The starting design was a 68-residue minibinder set against a LacI/PurR family DNA-binding transcriptional regulator from Victivallis.

Target sequence: MENSRQPRRRTKAARVQQEIIERINSGIYLGKLPGVNQLAQEFAVNPLTISKVLRNLSELGLVYQRERIGTFVGRKRRIGFLIFKSDRDRQGNPDHLISYYKIIRGCARVMEPEHLTLHSLVAASNEAEAIEQLKREVDALVFSTAGSVSEEELAITAGVPRVRVLGDYRQRSGYPQITYDNDAIGPLAAEYLVRCGCRRFITFGPLPENLNESRYRSFAARVAEFGHRVTELPLDPYFLPFSEYMEQGRRQLAPALESREPTGIFVPNDLACTPLYQIIYQLGRNPAEFTIVGCDNNDFHLHGLYPRPVAIDIRMEDIGRDAAHVLLEIINGRRPADDCDKIIKTPELVIPSSFVRSAAGYELQGGAAEAERRVRLSPP

Starting binder sequence: MSAENTITEFGRNDRGLVQVIVYPVSNTREPLGKATIIGDDYTIELKDPKDEEIRSYLEFALLIGRRL

Backbone model:
């Protein structure tokens, strides 16, 4: 058989590059590589040769460099975050990044920040060229759909490691899924408001469609089990001019808030908390007169509200963290790509820290370091 | 706020600073713009310095980037 000694055709750079690759593959280099000067001394080459080699290896995805720290084995992971448009989005366009930023943050916090990039795309399922380009840019996909996963959505997300976040977990799958128990939200809100001594109950927020339908229904059902009734005041914030939304909201809320009995207000999507607070002020009232519980715990919706409302957290950051772990396990060969496992998070009640409510105002309790409190009801 | 037919990349540059990069799906090697967070401040570099739509989108996306 052939045992040919080929003529030497490799430069010093190519020889050094091959040896570093072999040390990476054999495990001699597992984390941080020796510095440029140390490698130059070890291989008896100019430091500029080492710099060229490390740049080439970086381009090949075998190492990455961190300014002032060094060169490391491995490459950045690129996770795509694909948000499929709903029919509602095709007619109106809410900012999806605001809605999903905690999932993105959860993904981003799984690894050293220099080891991960996130690539976000919002697309309809028939925008195949855009979705295929995203798939070429990433190692794996996190995806979210407006409703049940369609056959088209299932097909276009195939061929790459994938995990679904959010959505109804009872649908048949061919993918792992990390989501939350949407049916637990209404009961949690109702139990909180009853424990606070509320005797009147209002639901104010977006139309009772999709996820919100269950939130309205289950809240009303649980309140009824305690012997009370709910006044439902749905109002669509997406498609009304702001002045009309506020005027209609004021007309609905004014009579509903006339009673001086302890009143609880459930806001099924906390995007409606800001207009709720504004309407309460327009009526000459103070939000602190009411017990208000929102849902999602989205800082973009709740930041700046005083007092900050209690919110039900659907644990989007935890969902994002688990999604990234699942994808990394698939990428690294420790989990099958066609795994159908589902993780369902239990929503948590988040009580804002640091404020004592009084007629005269608010003051920080325990100083700025006191953390918010999270409460779960006992699972069934 | 969204930028149609674009991919928004969230990451960190070689100096460890948070960056947001927007590129068209049709040419992911020619970014439309890049924003970098520097402490409480930020910089924006645009392919077209007069592209106020991309500038506004990057300023919006930085709100997300600061929370990551």
């Amino acid at each position: 058989m052939e045992n040919s000694r080929q003529p030497r055709r490799r430069t010093k750079a190519a020889r050094v590059q091959q040896e570093i690759i072999e040390r990476i593959n054999s495990g001699i280099y597992l984390g941080k590589l020796p510095g440029v000067n140390q490698l130059a001394q070890e291989f008896a080459v100019n430091p500029l040769t080492i710099s060229k080699v490390l740049r080439n290896l970086s381009e090949l995805g075998l190492v990455y460099q961190r300014e002032r720290i060094g060169t490391f084995v491995g490459r950045k992971r690129r996770i795509g975050f694909l948000i499929f448009k709903s029919d509602r989005d095709r007619q109106g366009n809410p900012d999806h990044l605001i809605s999903y930023y905690k999932i993105i943050r959860g993904c981003a916090r799984v690894m050293e920040p220099e080891h991960l990039t996130l690539h976000s795309l919002v697309a309809a399922s028939n925008e195949a060229e855009a979705i295929e380009q995203l798939k070429r840019e990433v190692d794996a996909l996190v995806f979210s759909t407006a409703g049940s996963v369609s056959e088209e959505e299932l097909a276009i997300t195939a061929g790459v490691p994938r995990v679904r976040v959010l959505g109804d977990y009872r649908q048949r799958s061919g993918y792992p899924q990390i989501t939350y128990d949407n049916d637990a939200i209404g009961p949690l809100a109702a139990e909180y408001l009853v424990r606070c001594g509320c005797r009147r109950f209002i639901t104010f927020g977006p139309l009772p469609e999709n996820l919100n339908e269950s939130r309205y229904r289950s809240f009303a059902a649980r309140v009824a089990e305690f012997g009370h009734r709910v006044t439902e005041l749905p109002l669509d914030p997406y498609f009304l001019p702001f002045s009309e939304y506020m005027e209609q909201g004021r007309r609905q809320l004014a009579p509903a808030l006339e009673s001086r009995e302890p009143t609880g207000i459930f806001v099924p999507n906390d995007l409606a908390c800001t207009p709720l607070y504004q309407i309460i002020y327009q009526l000459g009232r103070n939000p602190a007169e009411f017990t208000i519980v929102g849902c999602d715990n989205n800082d973009f919706h709740l930041h700046g509200l005083y007092p900050r409302p209690v919110a039900i957290d659907i644990r989007m950051e935890d969902i994002g963290r688990d999604a990234a772990h699942v994808l990394l396990e698939i990428i690294n060969g420790r989990r099958p790509a066609d795994d159908c496992d589902k993780i369902i998070k239990t929503p948590e009640l988040v009580i804002p820290s640091s404020f004592v409510r009084s007629a005269a105002g608010y003051e920080l309790q325990g100083g700025a370091a006191e953390a918010e409190r999270r409460v779960r009801l006992s699972p069934p | 706020m969204s930028a149609e037919n674009t991919i928004t990349e969230f990451g960190r540059n070689d100096r460890g600073l948070v960056q947001v990069i927007v590129y068209p799906v049709s040419n992911t090697r020619e970014p439309l713009g890049k924003a970098t967070i520097i402490g409480d401040d930020y910089t924006i570099e645009l392919k077209d310095p007069k592209d106020e739509e991309i500038r506004s989108y990057l300023e919006f996306a930085l709100l997300i980037g600061r929370r990551l």

The binder's first strand ran alongside a target strand, with T8 and F10 making backbone hydrogen bonds to target S120 and L118. Its helix brought Y57, F60, L63, I64 and R67 against a largely hydrophobic target surface formed by L97, I98, Y101 and F300. A binder loop carrying V25 and T28 reached target A130, Q133 and E137.

All structures were computed, and each mutation's effect was inferred from how a structure prediction model scored the interface, without any measurement. Each design was compared with the working design, meaning the best up to that point.

## Design 1: I7L/T8A

Binder I7 rested against target H119, L121 and L134, while T8 paired with S120 through its backbone. The double mutation was predicted to be strongly deleterious and was dropped. The model could not place this binder reliably. Both mutations removed β-branched residues, which favor strands, so the pairing edge may have suffered, though their effects were not separated.

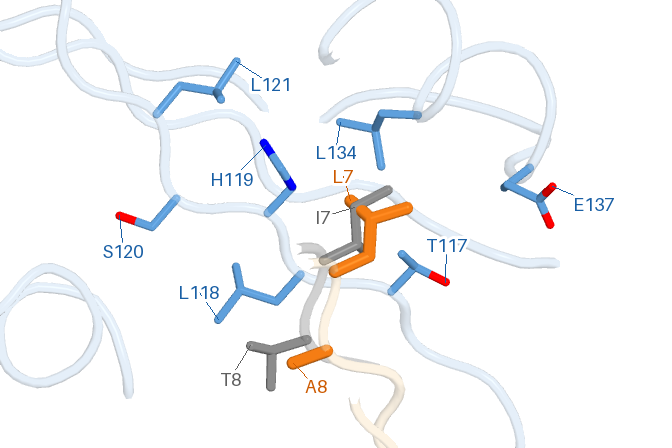
I7L/T8A near target H119, S120, L121 and L134, with old side chains in gray, new ones in orange and target residues in blue. Each close-up shows one of several predicted models, with close polar atoms joined by dashes; the text counts only contacts that most of the models share.

## Design 2: F10W

Binder F10 touched target L97 and made a backbone hydrogen bond to L118. Tryptophan outperformed it in silico, and this became the working design. W10 kept both interactions, extended to target I104 and L118, and added a hydrogen bond to S120. The larger indole probably filled the hydrophobic site better, while offering an NH donor that phenylalanine lacks.

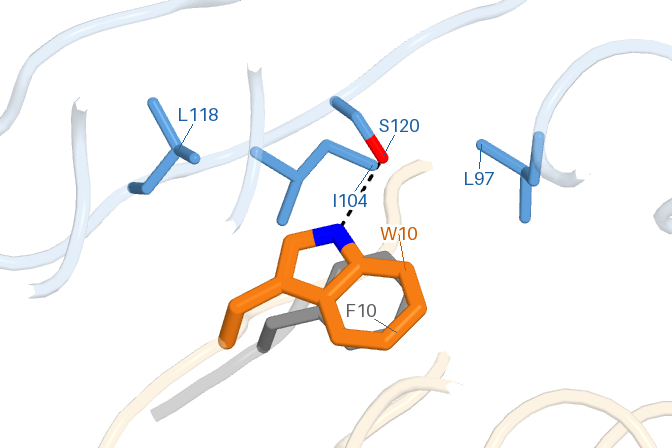
F10W among target L97, I104, L118 and S120.

## Design 3: I7Y/E9N/D14W

Binder I7 lay against target H119, L121 and L134, E9 touched H119, and D14 only grazed Q65, R66 and E67. This design was far inferior by the score and was set aside. No dependable pose emerged. Tyrosine may have been too bulky at position 7, and asparagine is a poor strand former, but any of the three mutations could have been responsible.

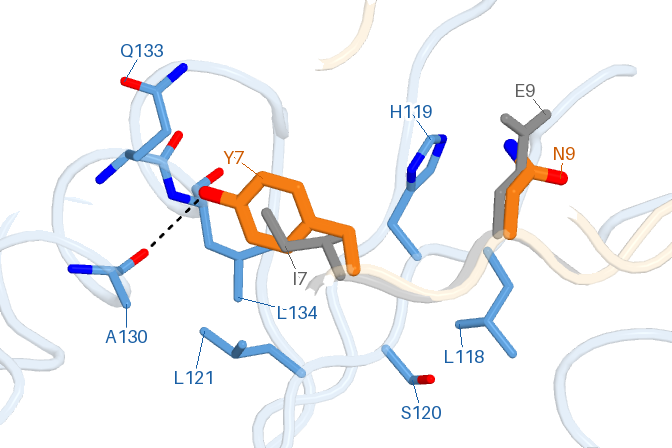
I7Y and E9N near target H119, L121 and L134.

## Design 4: E4D/T8V

Binder E4 had no consistent partner in the working design, and T8 made its backbone bond to target S120. The pair was predicted to be neutral and was not carried forward. D4 formed a salt bridge with target K85 and a hydrogen bond to the G92 backbone, while neighboring binder N5 lost target E127 and A130. V8 preserved the strand pairing, suggesting that the threonine hydroxyl was dispensable.

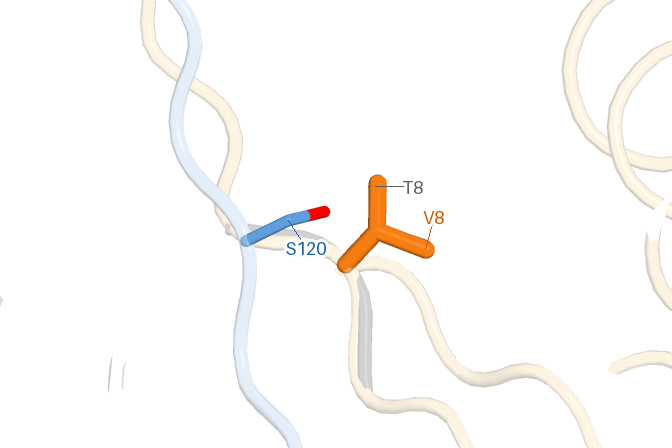
T8V beside target S120.

## Design 5: W10A

This mutation removed the binder indole that contacted target L97, I104, L118 and S120. The design was expected to be a much weaker binder, so W10 stayed. A10 retained only the backbone bond to L118, and binder I7 lost target L121. Strand pairing apparently could not compensate for an emptied hydrophobic site.

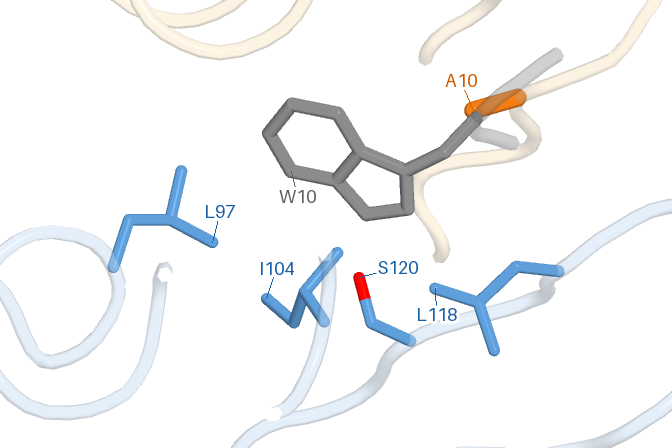
W10A with target L97, I104, L118 and S120.

## Design 6: I64Q

From the binder helix, I64 nestled among target L97, Y101 and F300. Glutamine underperformed badly in silico and was rejected. Of those partners, Q64 kept only Y101, and a new hydrogen bond between binder Y23 and target H119 did not rescue the design. A polar amide was probably a poor match for this nonpolar surface.

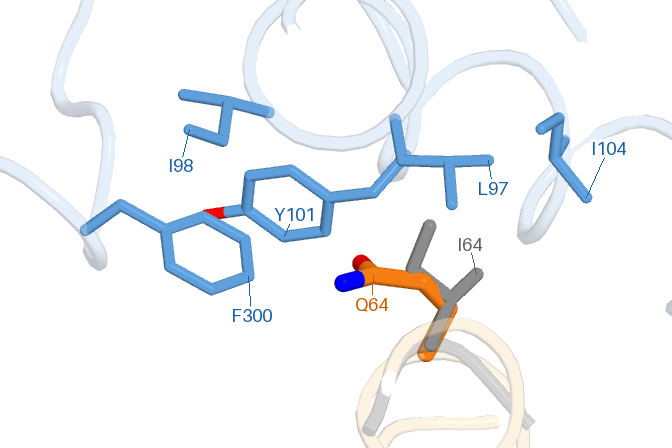
I64Q surrounded by target L97, I98, Y101, I104 and F300.

## Design 7: W10V/D14Q/G16V

Binder W10 occupied its site by target L97, I104 and L118, D14 skimmed target Q65 through E67, and G16 had no lasting contact. The combination was predicted to bind far more weakly and was discarded. Its placement on the target was uncertain. Losing the indole could have been enough, judging by W10A, although replacing glycine might also have strained the binder's fold.

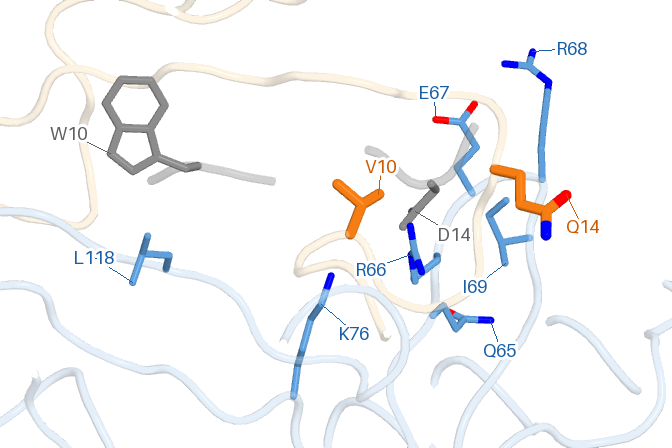
W10V and D14Q laid onto the earlier design's pose, with target Q65, R66, E67 and L118 among the residues drawn.

## Design 8: D14N/L68F

Binder D14 was marginal to the interface, whereas the terminal L68 leaned on target I104 and R105 and hydrogen-bonded through its backbone to R109. The result was inferior by the score, leaving the working design unchanged. N14 merely brushed target R55 and E59. F68 touched R105 and A108 but lost I104 and the R109 bond, and binder I64 and R67 both lost target F300. The ring may have displaced the helix end, though it was not tested alone.

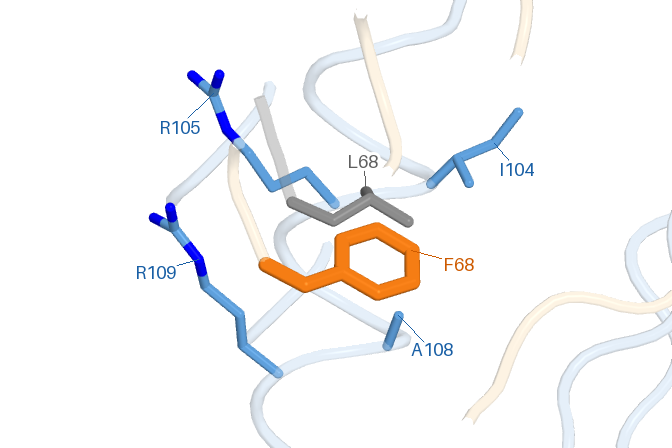
L68F next to target I104, R105, A108 and R109.

## Design 9: V18R/L63K

Binder V18, on the second strand, made no regular target contact, and L63 sat against target F300. Together the mutations were predicted to be beneficial, and both entered the working design. R18 formed a salt bridge with target E112, while K63 still met F300, presumably through its aliphatic stem. The backbone bond of binder R67 also moved from target R109 to R105. The new charge pair is a plausible explanation, but neither mutation was isolated.

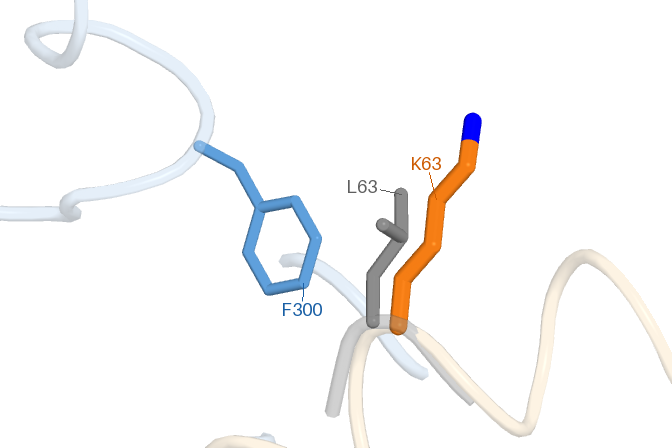
L63K against target F300.

## Design 10: D14H/Y57V

Binder D14 now had no persistent partner, and Y57 touched target L97. This design was predicted to bind much more weakly and was not kept. The model found no convincing pose. Valine shortens the side chain and suits helices poorly, which may have mattered, but a contribution from H14 cannot be excluded.

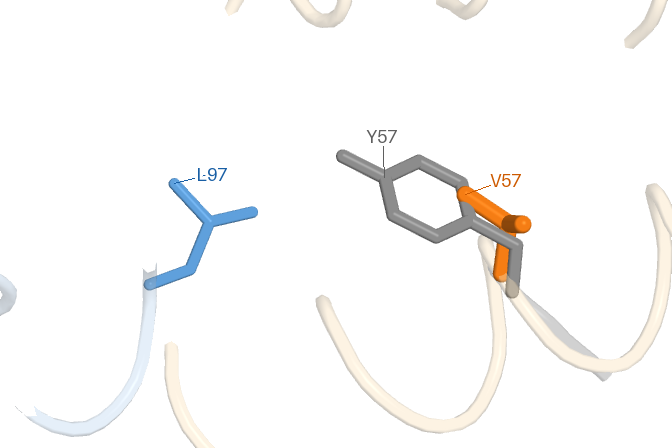
Y57V laid onto the earlier design's pose beside target L97.

## Design 11: A3I/A61L/R67Q

Neither A3 nor A61 of the binder consistently engaged the target. Binder R67 contacted target Y101 and F300, with a backbone bond to R105 and a salt bridge to D299. The triple mutant was superior by the score and became the working design. I3 still had no steady partner, and L61 only brushed target L97, which binder Y57 and F60 no longer touched. Q67 kept the arginine's interactions apart from the salt bridge. These contacts do not explain the gain.

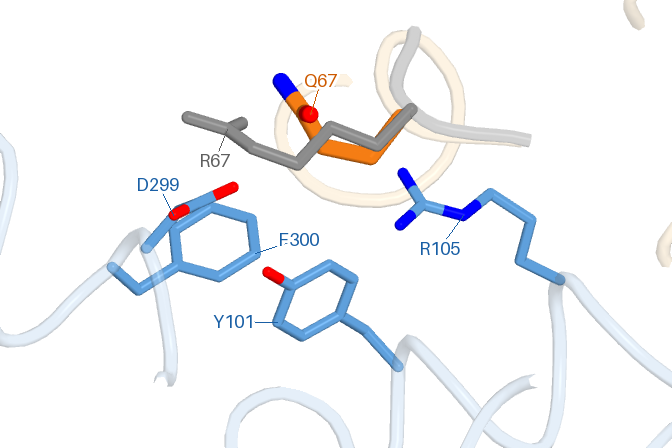
R67Q with target Y101, R105, D299 and F300.

## Design 12: W10V/V25H/T28Y

Binder W10 held its usual site, V25 touched target A130 and Q133, and T28 hydrogen-bonded to Q133 and E137. The design underperformed by a wide margin in silico and was abandoned. V10 reached only target I104 and lost the backbone bond to L118. H25 met target E129 and A130, while Y28 met H119, L134 and E137 without threonine's hydrogen bonds. Shrinking position 10 was again a likely cause, possibly compounded by the loop mutations.

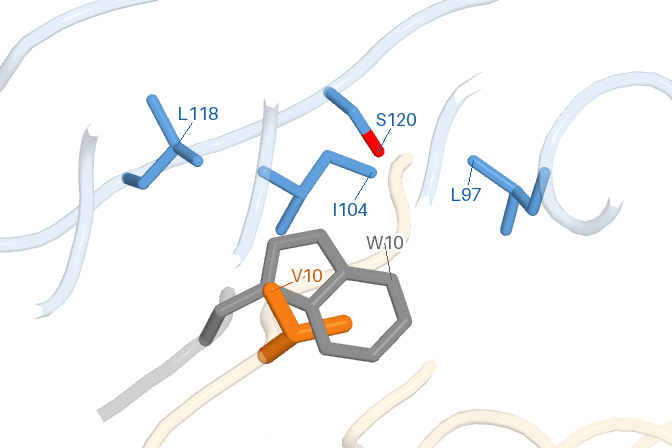
W10V amid target L97, I104, L118 and S120.

## Design 13: W10E

Here glutamate replaced the binder tryptophan lying against target L97, I104 and L118. The mutation was predicted to be severely deleterious and was not adopted. No trustworthy pose remained. Glutamate probably both underfilled the site and demanded burial of a charge among nonpolar residues.

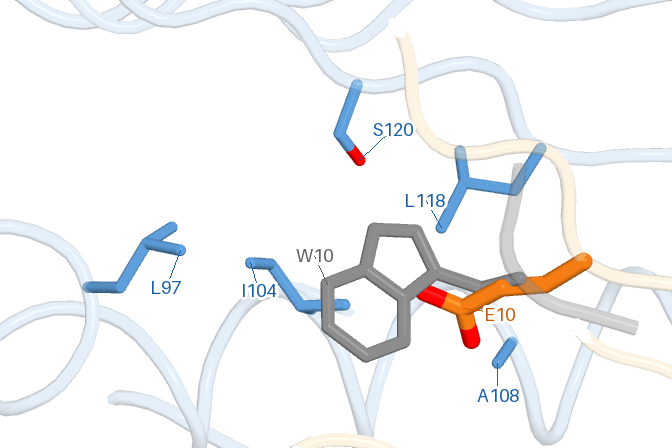
W10E near target L97, I104, A108, L118 and S120.

## What the target favors

Design 11 was the best overall, carrying A3I/F10W/V18R/A61L/L63K/R67Q. It was expected to be a much stronger binder than the starting design, and its interface was modelled with confidence.

Final binder sequence: MSIENTITEWGRNDRGLRQVIVYPVSNTREPLGKATIIGDDYTIELKDPKDEEIRSYLEFLLKIGRQL

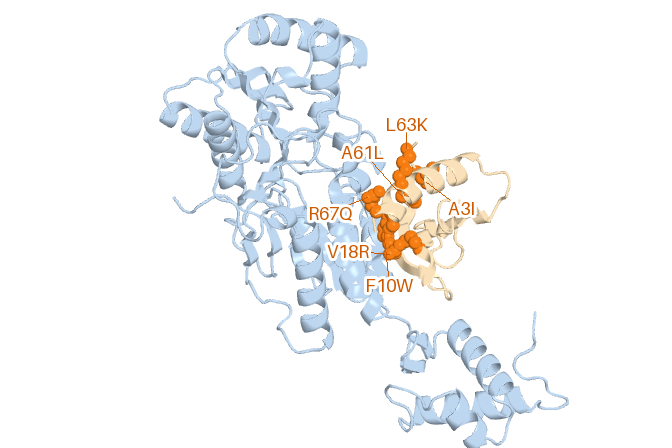
The whole final complex, with the target in pale blue, the binder in pale orange and side chains that differ from the start as orange spheres.

The predictions favor a binder strand paired with target L118 and S120, carrying a large aromatic at position 10, preferably tryptophan, to reach L97 and I104. They also favor a hydrophobic residue such as isoleucine at binder position 64, against target L97, I98 and F300. Single mutations support both preferences.

Combined mutations give weaker support for isoleucine at binder position 7, threonine or valine at 8, threonine at 28 and leucine at 68, and for an arginine at 18 facing target E112. Long polar side chains were accommodated at binder positions 63 and 67, beside target F300. The predictions argue most clearly against a small or charged residue at position 10 and a polar one at 64.